The site on this target, a phage tail assembly protein from Paenibacillus, posed a problem of mixed chemistry. Exposed leucines lay along a helix with basic residues toward one end and acidic residues toward the other, so a binder had to cover nonpolar surface while accommodating charges of both signs.

Target sequence: MEQIVLYKPVEFEGETIKEFPMDLDGLTAADMLTVERQFDMAAPGNESTFSKELSKEYQLITAARAANKPVELFYKLSARDFTRITLKVQLFFAEAESVPATGQAQEG

Starting design, a 65-residue minibinder: SEEKRRRYEAALQERVRAYRRELEVYDRYAGEEELSEEARRARRQAEQEVNAALQEVEEARRALQ

Here is the predicted structure of the unmutated complex.
């Protein structure tokens, strides 16, 4: 669980959102299937995307799910906050790719 | 070969470290309303390190094939 503090607060549904918790480690397979469905419907052609995890839109939708927030709020993020938040998701995916079953972990 | 696989795995780990350092820079300056020259320089350096790590991952992946 990580507390995200926004560089630029977002006005959403009459509230000023300055920060929120985001729990990437708490995502389940069901969450990721929901993220994929949302991504596939977000724009024409998304369903045919190779390596969806590399898409910034997929990463943004993942972040919204991990924060338990509507994705519409996340589309309103400043470019700086968008970049930082999607990079956190990219790091999460990259960490999973770099931890082999044979015990070659970053912390042995 | 085993050497090429180890290079690829090391490149993936370095990519993780580069992303972490970039995130630390973004988090350090997240509260600044106007991005200082120090913050801009730190971001550029972190981005350069990420780009180098990504290039090494690509090169190591190609050598593995």
């Amino acid at each position: 669980m990580e507390q995200i503090v926004l560089y630029k607060p977002v006005e959403f549904e009459g509230e000023t959102i300055k920060e929120f918790p985001m729990d990437l480690d708490g995502l389940t397979a069901a969450d990721m299937l929901t993220v994929e469905r949302q991504f596939d419907m977000a724009a024409p052609g998304n369903e045919s995307t190779f390596s969806k995890e590399l898409s910034k839109e997929y990463q943004l939708i993942t972040a919204a799910r991990a924060a338990n927030k509507p994705v519409e709020l996340f589309y309103k993020l400043s470019a700086r906050d968008f970049t930082r938040i999607t990079l956190k998701v990219q790091l999460f995916f990259a960490e999973a790719e770099s931890v082999p079953a044979t015990g070659q972990a970053q912390e042995g | 070969s085993e050497e090429k696989r180890r290079r690829y795995e090391a490149a993936l780990q370095e990519r993780v470290r580069a992303y972490r350092r970039e995130l630390e820079v973004y988090d350090r300056y997240a509260g600044e309303e106007e991005l200082s020259e120090e913050a801009r320089r730190a971001r550029r350096q972190a981005e350069q390190e990420v780009n180098a790590a990504l290039q090494e991952v690509e090169e190591a992946r190609r050598a593995l094939q």

The binder's first helix lay along target Leu87, Leu91 and Ala94, between Arg80, Arg84 and Lys88 on one side and Glu95 and Glu97 on the other. All structures and binding effects reported here were computed, and none was measured. Each mutant was built on, and compared with, the best design at that point, called the template. Swaps always refer to the binder.

## Mutant 1: A30F

Ala30, in the loop between the binder's helices, only grazed target Tyr7. With phenylalanine there, the design was predicted to bind more tightly. The ring lay against target Val5, Leu6, Tyr7 and Arg84, probably covering surface that a methyl group could not reach. This mutant became the template.

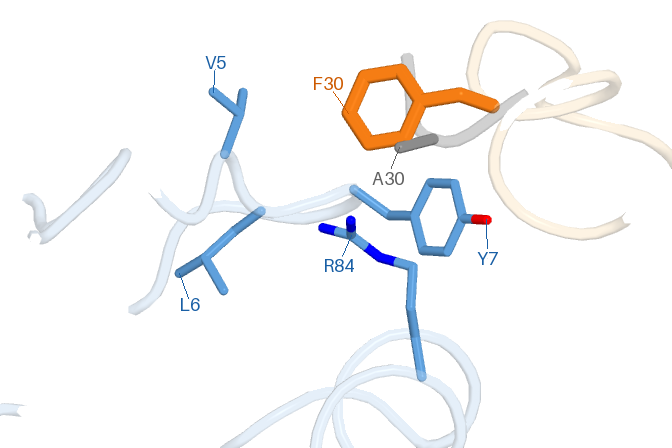
A30F beside target Val5, Leu6, Tyr7 and Arg84, with the old side chain in gray, the new one in orange and target residues in blue. The close-ups each come from a single predicted structure, whose polar contacts are dashed; a bond that most other predictions lack is treated as absent in the text.

## Mutant 2: Y19W+D27L+E33Q

Tyr19 rested on target Leu87, Gln90, Leu91 and Ala94, Asp27 formed a salt bridge with target Arg84, and Glu33 brushed target Arg80. The combination was predicted to be severely damaging, and no reliable binding arrangement emerged. Crowding by tryptophan or loss of the charge pair may have contributed, but the effects could not be separated.

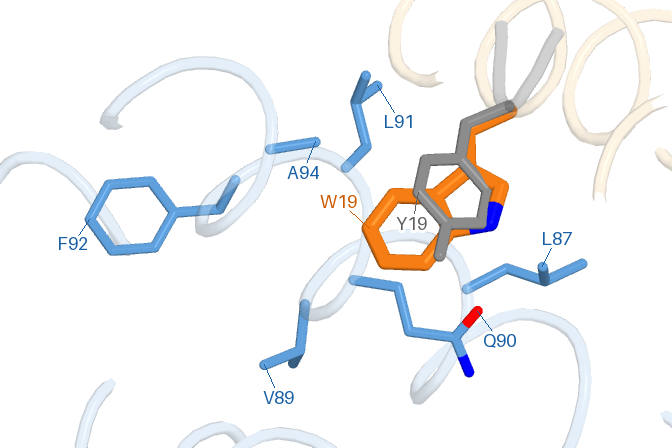
Y19W, superimposed on the template's pose, with target Leu87, Gln90, Leu91 and Ala94 among the residues drawn.

## Mutant 3: Q13R+V16R+Y19L

Gln13 skimmed target Ser98 and Val99, Val16 sat against target Ala94 and Glu95, and Tyr19 covered the patch around target Leu91. This mutant came out far behind in the prediction. Arg13 found no lasting partner, Arg16 reached target Leu91 and hydrogen-bonded to Ser98, and Leu19 retained only Gln90 and Leu91. Burying a large charged group in valine's place may have been costly, although no swap was isolated.

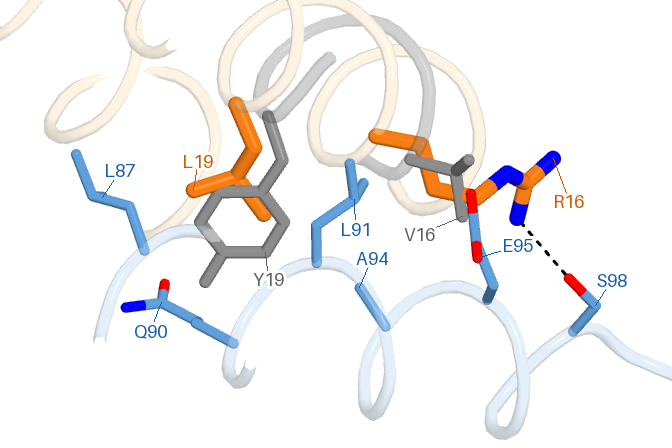
V16R and Y19L with target Leu87, Gln90, Leu91, Ala94, Glu95 and Ser98.

## Mutant 4: L12K+Y19L+L54I

Leu12 lay against target Glu97 and Ser98, Tyr19 spanned target Leu87 to Ala94, and Leu54, on the second helix, had no consistent target contact. The prediction put this mutant ahead, and it became the template. Lys12 hydrogen-bonded to the backbone of target Glu97, and its own backbone bonded to Ser98. Leu19 met target Gln90 and Leu91, while Ile54 grazed Gln90. Lysine plausibly suited this acidic region, though the credit belonged to the set. Y19L was evidently acceptable here, which cast suspicion on the arginines of mutant 3.

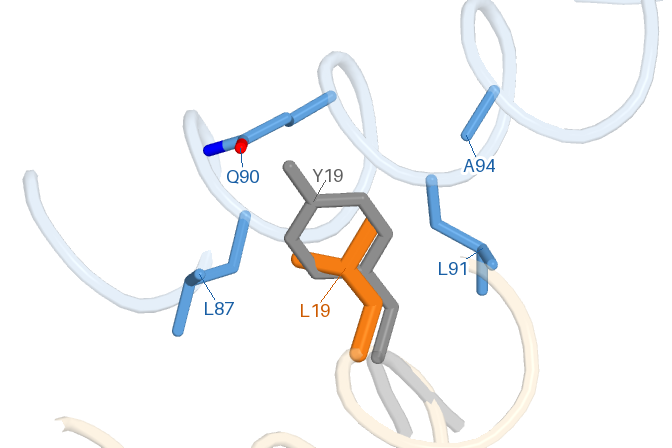
Y19L with target Leu87, Gln90, Leu91 and Ala94.

## Mutant 5: Y8R

In the template, Tyr8 hydrogen-bonded to target Glu97. Its replacement by arginine was predicted to be highly damaging, and the complex could not be modelled with confidence. A positive charge near a glutamate was therefore insufficient, perhaps because a flexible chain could not substitute for the ring.

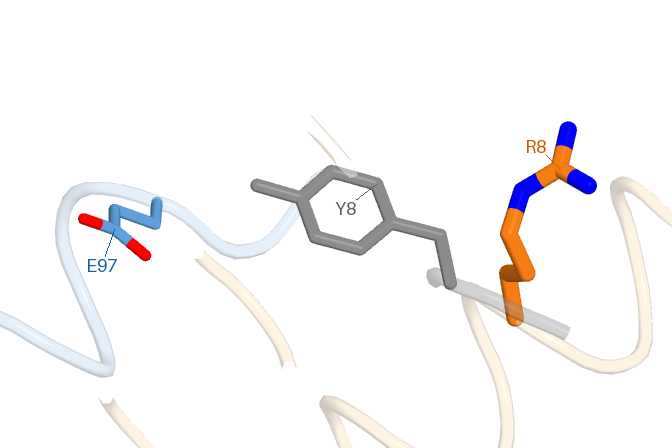
Y8R with target Glu97.

## Mutant 6: Y8A

This swap removed both the ring of Tyr8 and the hydroxyl that bonded to target Glu97. The mutant was predicted to bind much more weakly, again without a dependable placement on the target. Since a small neutral residue fared as poorly as a long charged one, the loss of something in tyrosine itself was the likely cause.

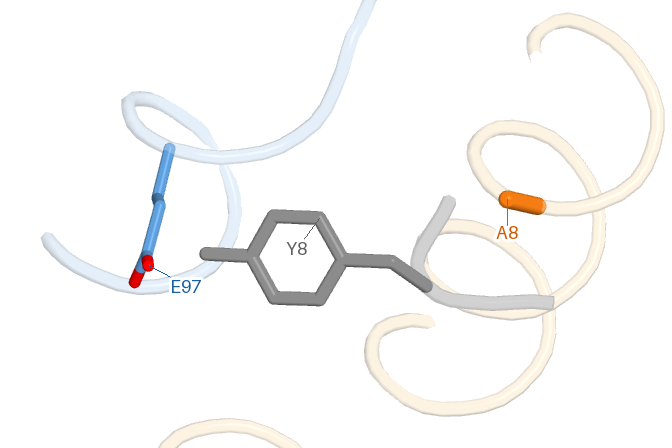
Y8A, overlaid on the template's pose, with target Glu97.

## Mutant 7: R20F+D27E+E58R

Arg20 lay across target Leu91 and formed a salt bridge with Glu95. Asp27 by then only brushed target Arg84, and Glu58 had no stable target contact. Weaker binding was predicted for the three swaps together. Phe20 scarcely met target Leu91 and offered Glu95 no polar partner, which may have outweighed new salt bridges from Glu27 to target Arg84 and Lys88 and from binder Arg61 to target Glu97. Arg58 made only a glancing contact.

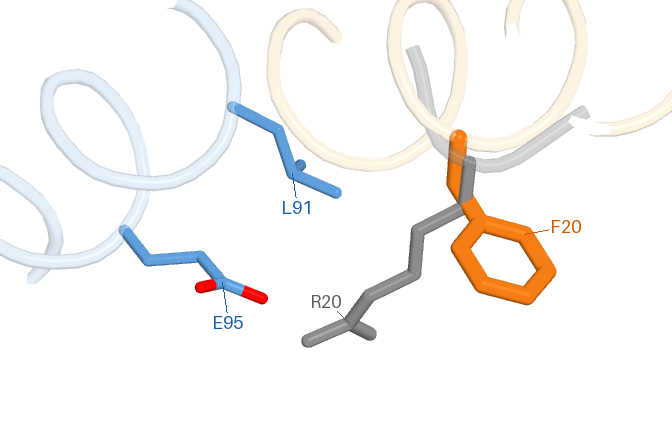
R20F with target Leu91 and Glu95.

## Mutant 8: K12L+R61L

Lys12 held hydrogen bonds to target Glu97 and Ser98, whereas Arg61 made no persistent target contact. The mutant fell far behind in the prediction, with no trustworthy pose. Both swaps removed positive charge that could have complemented the acidic end of the site. However, earlier templates had accommodated Leu12, so that reversion could not simply be blamed.

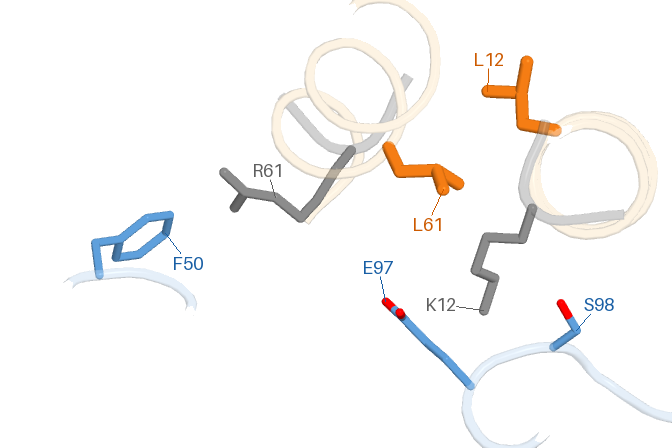
K12L and R61L, superimposed on the template's pose, with target Phe50, Glu97 and Ser98.

## Mutant 9: Q13E

Gln13 hydrogen-bonded to the backbone of target Val99 in this template. Glutamate was predicted to be tolerated, with essentially no change, and was not carried forward. Glu13 lost the bond and merely skimmed target Ser98, suggesting that this peripheral interaction contributed little.

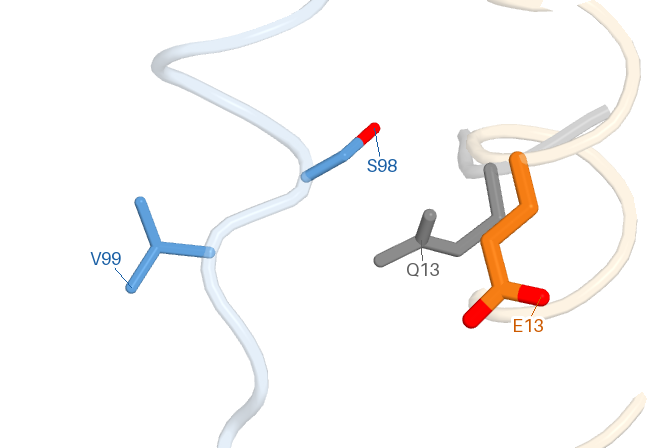
Q13E with target Ser98 and Val99.

## Mutant 10: R20Y+E22S+E33F

Arg20 engaged target Leu91 and Glu95, Glu22 leaned on target Leu87, and Glu33 made a backbone hydrogen bond to target Tyr7. The mutant came out level in the prediction, so the template stayed. Tyr20 still covered target Leu91 and hydrogen-bonded to Glu95, possibly preserving both roles of arginine as phenylalanine could not. Ser22 remained against target Leu87, and Phe33 brushed Arg80. Elsewhere, Lys12 lost its bond to target Ser98, and Phe30 left target Arg84.

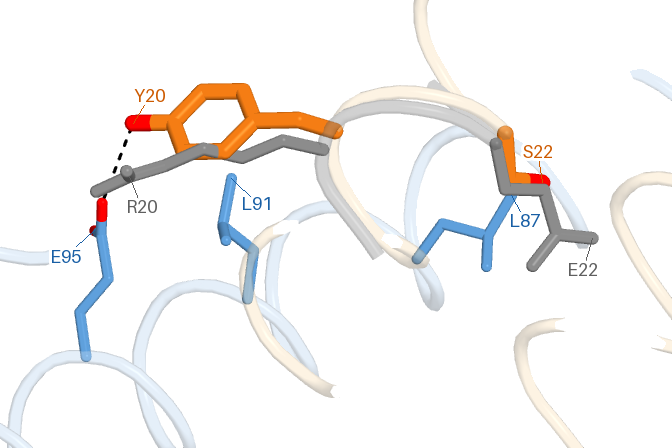
R20Y and E22S with target Leu87, Leu91 and Glu95.

## Mutant 11: Y8H

Histidine replaced Tyr8, the hydrogen-bond partner of target Glu97. Predicted binding was about unchanged, and the swap was not adopted. His8 made no sustained target contact, so the hydrogen bond appeared dispensable. Taken with the arginine and alanine results, this suggested that an aromatic ring mattered, for reasons the contacts did not reveal.

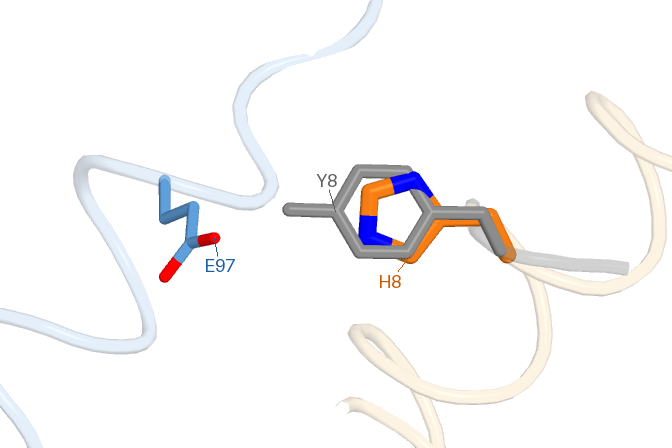
Y8H with target Glu97.

## Mutant 12: E22R+D27Q

Glu22 rested against target Leu87, and Asp27 was in marginal contact with target Arg84. The pair of swaps was predicted to be advantageous and entered the template. Arg22 kept the Leu87 contact and added a hydrogen bond to target Gln90, while Gln27 bonded to target Lys88. Phe30 settled against target Arg80 and gained a backbone bond to it, although Leu23 drew away from target Leu87 and Leu91, and Tyr26 from Arg80. The longer side chains probably reached polar partners more easily, but neither was tested alone.

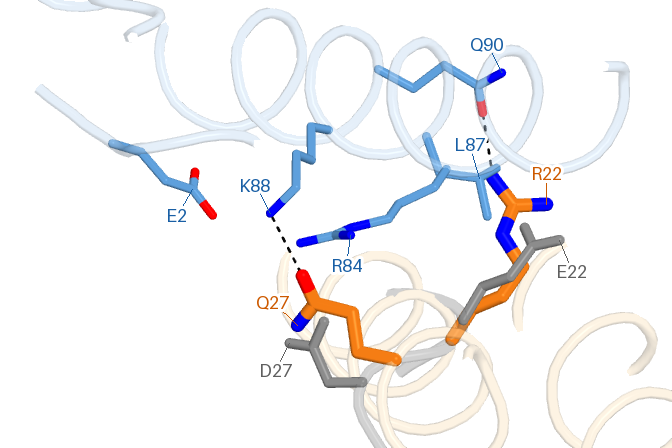
D27Q and E22R with target Glu2, Arg84, Leu87, Lys88 and Gln90.

## Mutant 13: Y26E+E33D

Tyr26 covered target Thr83 and Leu87, while Glu33 lightly touched target Tyr7 and Arg80. This mutant was predicted to bind more weakly. Glu26 lay against target Arg84 instead, and Asp33 made a backbone bond to target Tyr7. Leu23 regained the target leucines, but the hydrogen bonds of Arg22, Gln27 and Phe30 disappeared. Losing the ring may have shifted the helix.

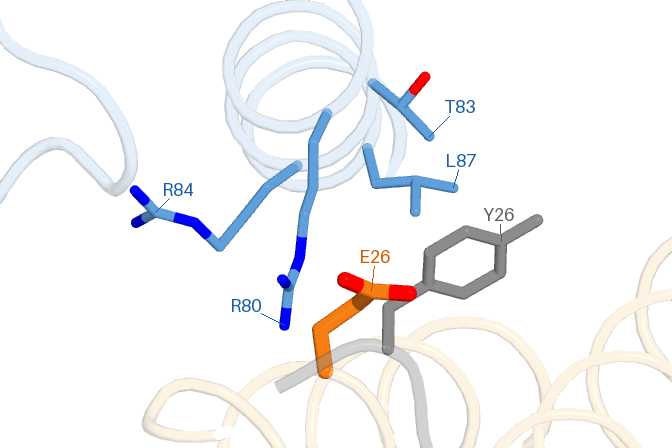
Y26E with target Arg80, Thr83, Arg84 and Leu87.

## Mutant 14: L19K+R22A+Y26L

Leu19 sat on target Leu91, Arg22 engaged target Leu87 and Gln90, and Tyr26 lay over target Thr83 and Leu87. The prediction placed the mutant far behind. Lys19 stretched across target Leu87, Gln90 and Leu91, Ala22 hardly reached Leu87, and Leu26 moved to Arg84. Gln27 and Phe30 also lost their hydrogen bonds. A charge on the nonpolar patch and reduced coverage beside it were both plausible causes.

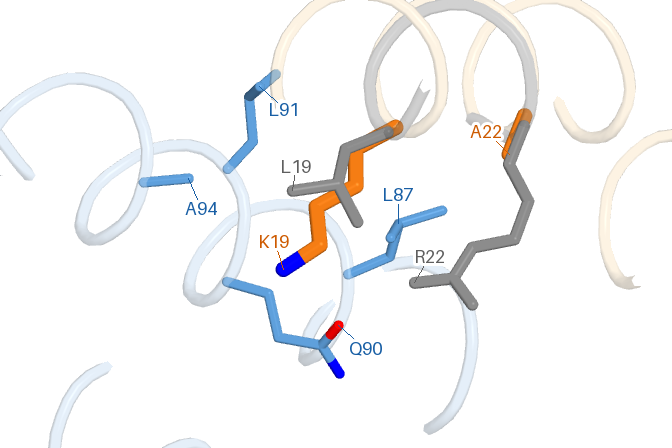
L19K and R22A with target Leu87, Gln90, Leu91 and Ala94.

## Mutant 15: R20Y+L23I+E33R

Arg20 contacted target Leu91 and Glu95, Leu23 lay against target Lys88, and Glu33 grazed target Tyr7 and Arg80. Much weaker binding was predicted. Tyr20 stayed on target Leu91 but this time made no bond to Glu95. Ile23 met target Leu87, Lys88 and Leu91, Arg33 brushed Arg80, and Gln27 lost its bond to Lys88. Because R20Y had been tolerated in mutant 10, isoleucine's branching or added positive charge near target Arg80 may have contributed.

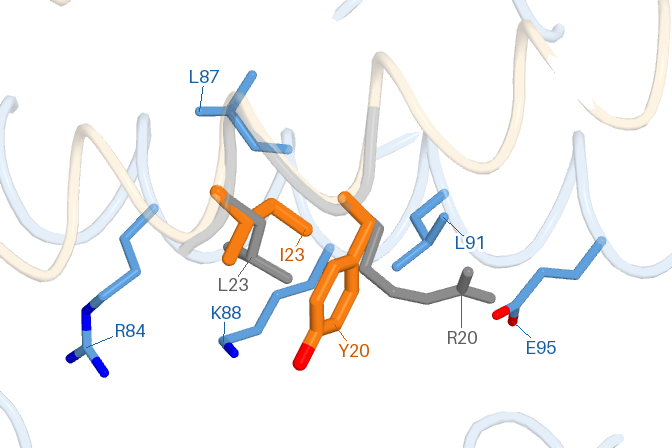
L23I and R20Y with target Arg84, Leu87, Lys88, Leu91 and Glu95.

## Mutant 16: E9L+F30Q+G31Y

Glu9 skimmed target Val99, Phe30 nestled among target Tyr7, Arg80, Asp81 and Arg84, and Gly31 lightly touched Tyr7 and Arg80. The mutant came out behind in the prediction. Gln30 kept the backbone bond to target Arg80 and added a hydrogen bond to Arg84, while Tyr31 lay against target Tyr7. Leu9 had no regular partner, and Arg22 lost its bond to target Gln90. The new contacts probably did not compensate for the ring at position 30, though replacing glycine could also have strained the loop.

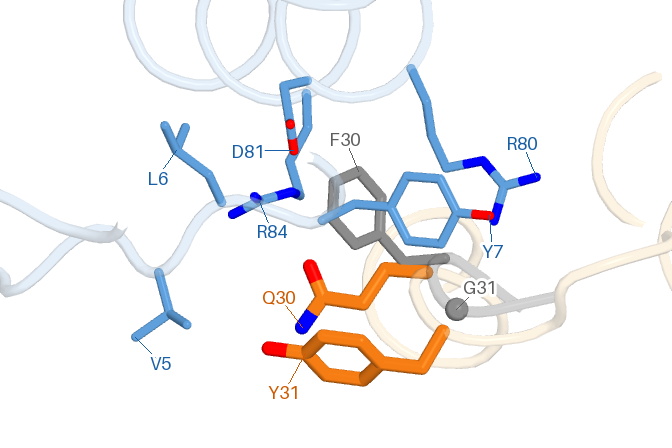
F30Q and G31Y with target Val5, Leu6, Tyr7, Arg80, Asp81 and Arg84.

## Mutant 17: E9Q+Y26E

Glu9 had only a faint contact with target Val99, whereas Tyr26 rested on target Thr83 and Leu87. Together the swaps were predicted to be damaging. Gln9 made no lasting contact, and Glu26 only grazed target Arg84 and Leu87. The hydrogen bonds of Arg22, Gln27 and Phe30 vanished as in mutant 13, pointing to the shared Y26E swap as the likely cause.

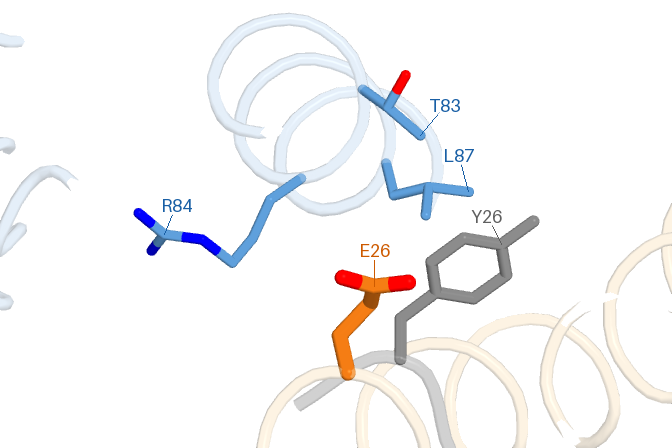
Y26E with target Thr83, Arg84 and Leu87.

## Mutant 18: N51D

Asn51, on the second helix, had no consistent contact with the target. Aspartate was predicted to be tolerated, with no clear gain, and was not retained. Asp51 likewise stayed off the interface, which probably explained the indifference. A new backbone bond from Glu33 to target Arg80 brought no evident benefit.

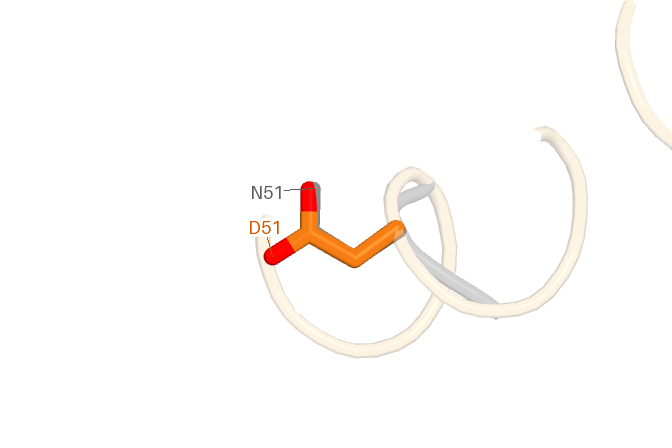
N51D, with no target residue near enough to be drawn.

## Mutant 19: E9Q

Glu9, which just reached target Val99, was changed to glutamine on its own. The prediction showed no appreciable difference, and the template was kept. Gln9 had no stable target partner. This neutral result strengthened the inference that Y26E drove the decline in mutant 17.

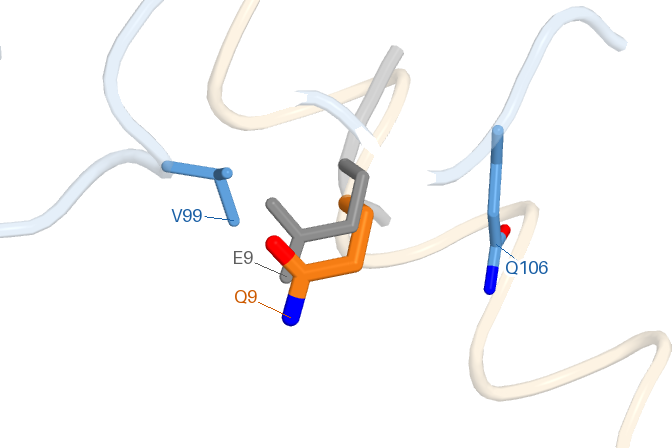
E9Q with target Val99 and Gln106.

## The final design

The best design was mutant 12, carrying L12K+Y19L+E22R+D27Q+A30F+L54I. It came out far ahead of the starting design in the prediction, and its interface was modelled with confidence.

Final sequence: SEEKRRRYEAAKQERVRALRRRLEVYQRYFGEEELSEEARRARRQAEQEVNAAIQEVEEARRALQ

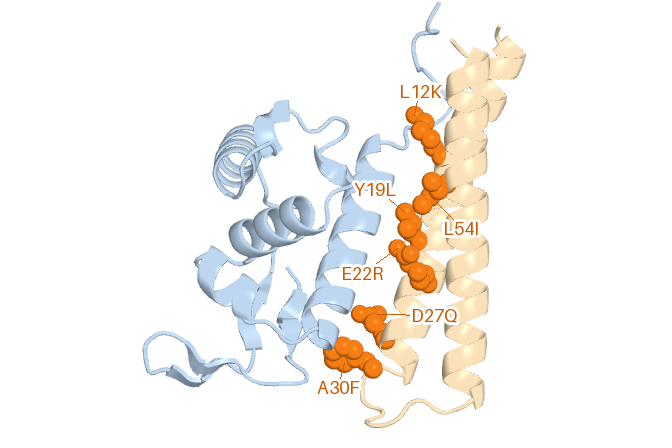
The final complex, with the target in pale blue, the binder in pale orange and side chains that differ from the start as orange spheres.

## What the predictions favored

At the basic end of the site, the predictions favored aromatic rings on the binder: Phe30 against target Tyr7, Arg80 and Arg84, and Tyr26 over target Thr83 and Leu87. In the middle they favored uncharged side chains at binder positions 16, 19 and 23, flanked by long polar residues, with Arg20 reaching target Glu95, Arg22 reaching Gln90 and Gln27 reaching Lys88. At the acidic end, the preferred design surrounded target Glu97 with Lys12, Arg15 and Arg61, and position 8 appeared to need a ring, either tyrosine or histidine.

The clearest swaps to avoid were arginine or alanine at binder position 8 and glutamate at 26. Evidence from combined swaps also argued against positive charge at 16 or 19, tryptophan at 19, phenylalanine at 20, and removing the charges at 12 and 61 together. Conservative swaps at positions 9, 13 and 51 made little predicted difference, and additional contacts did not by themselves ensure tighter predicted binding.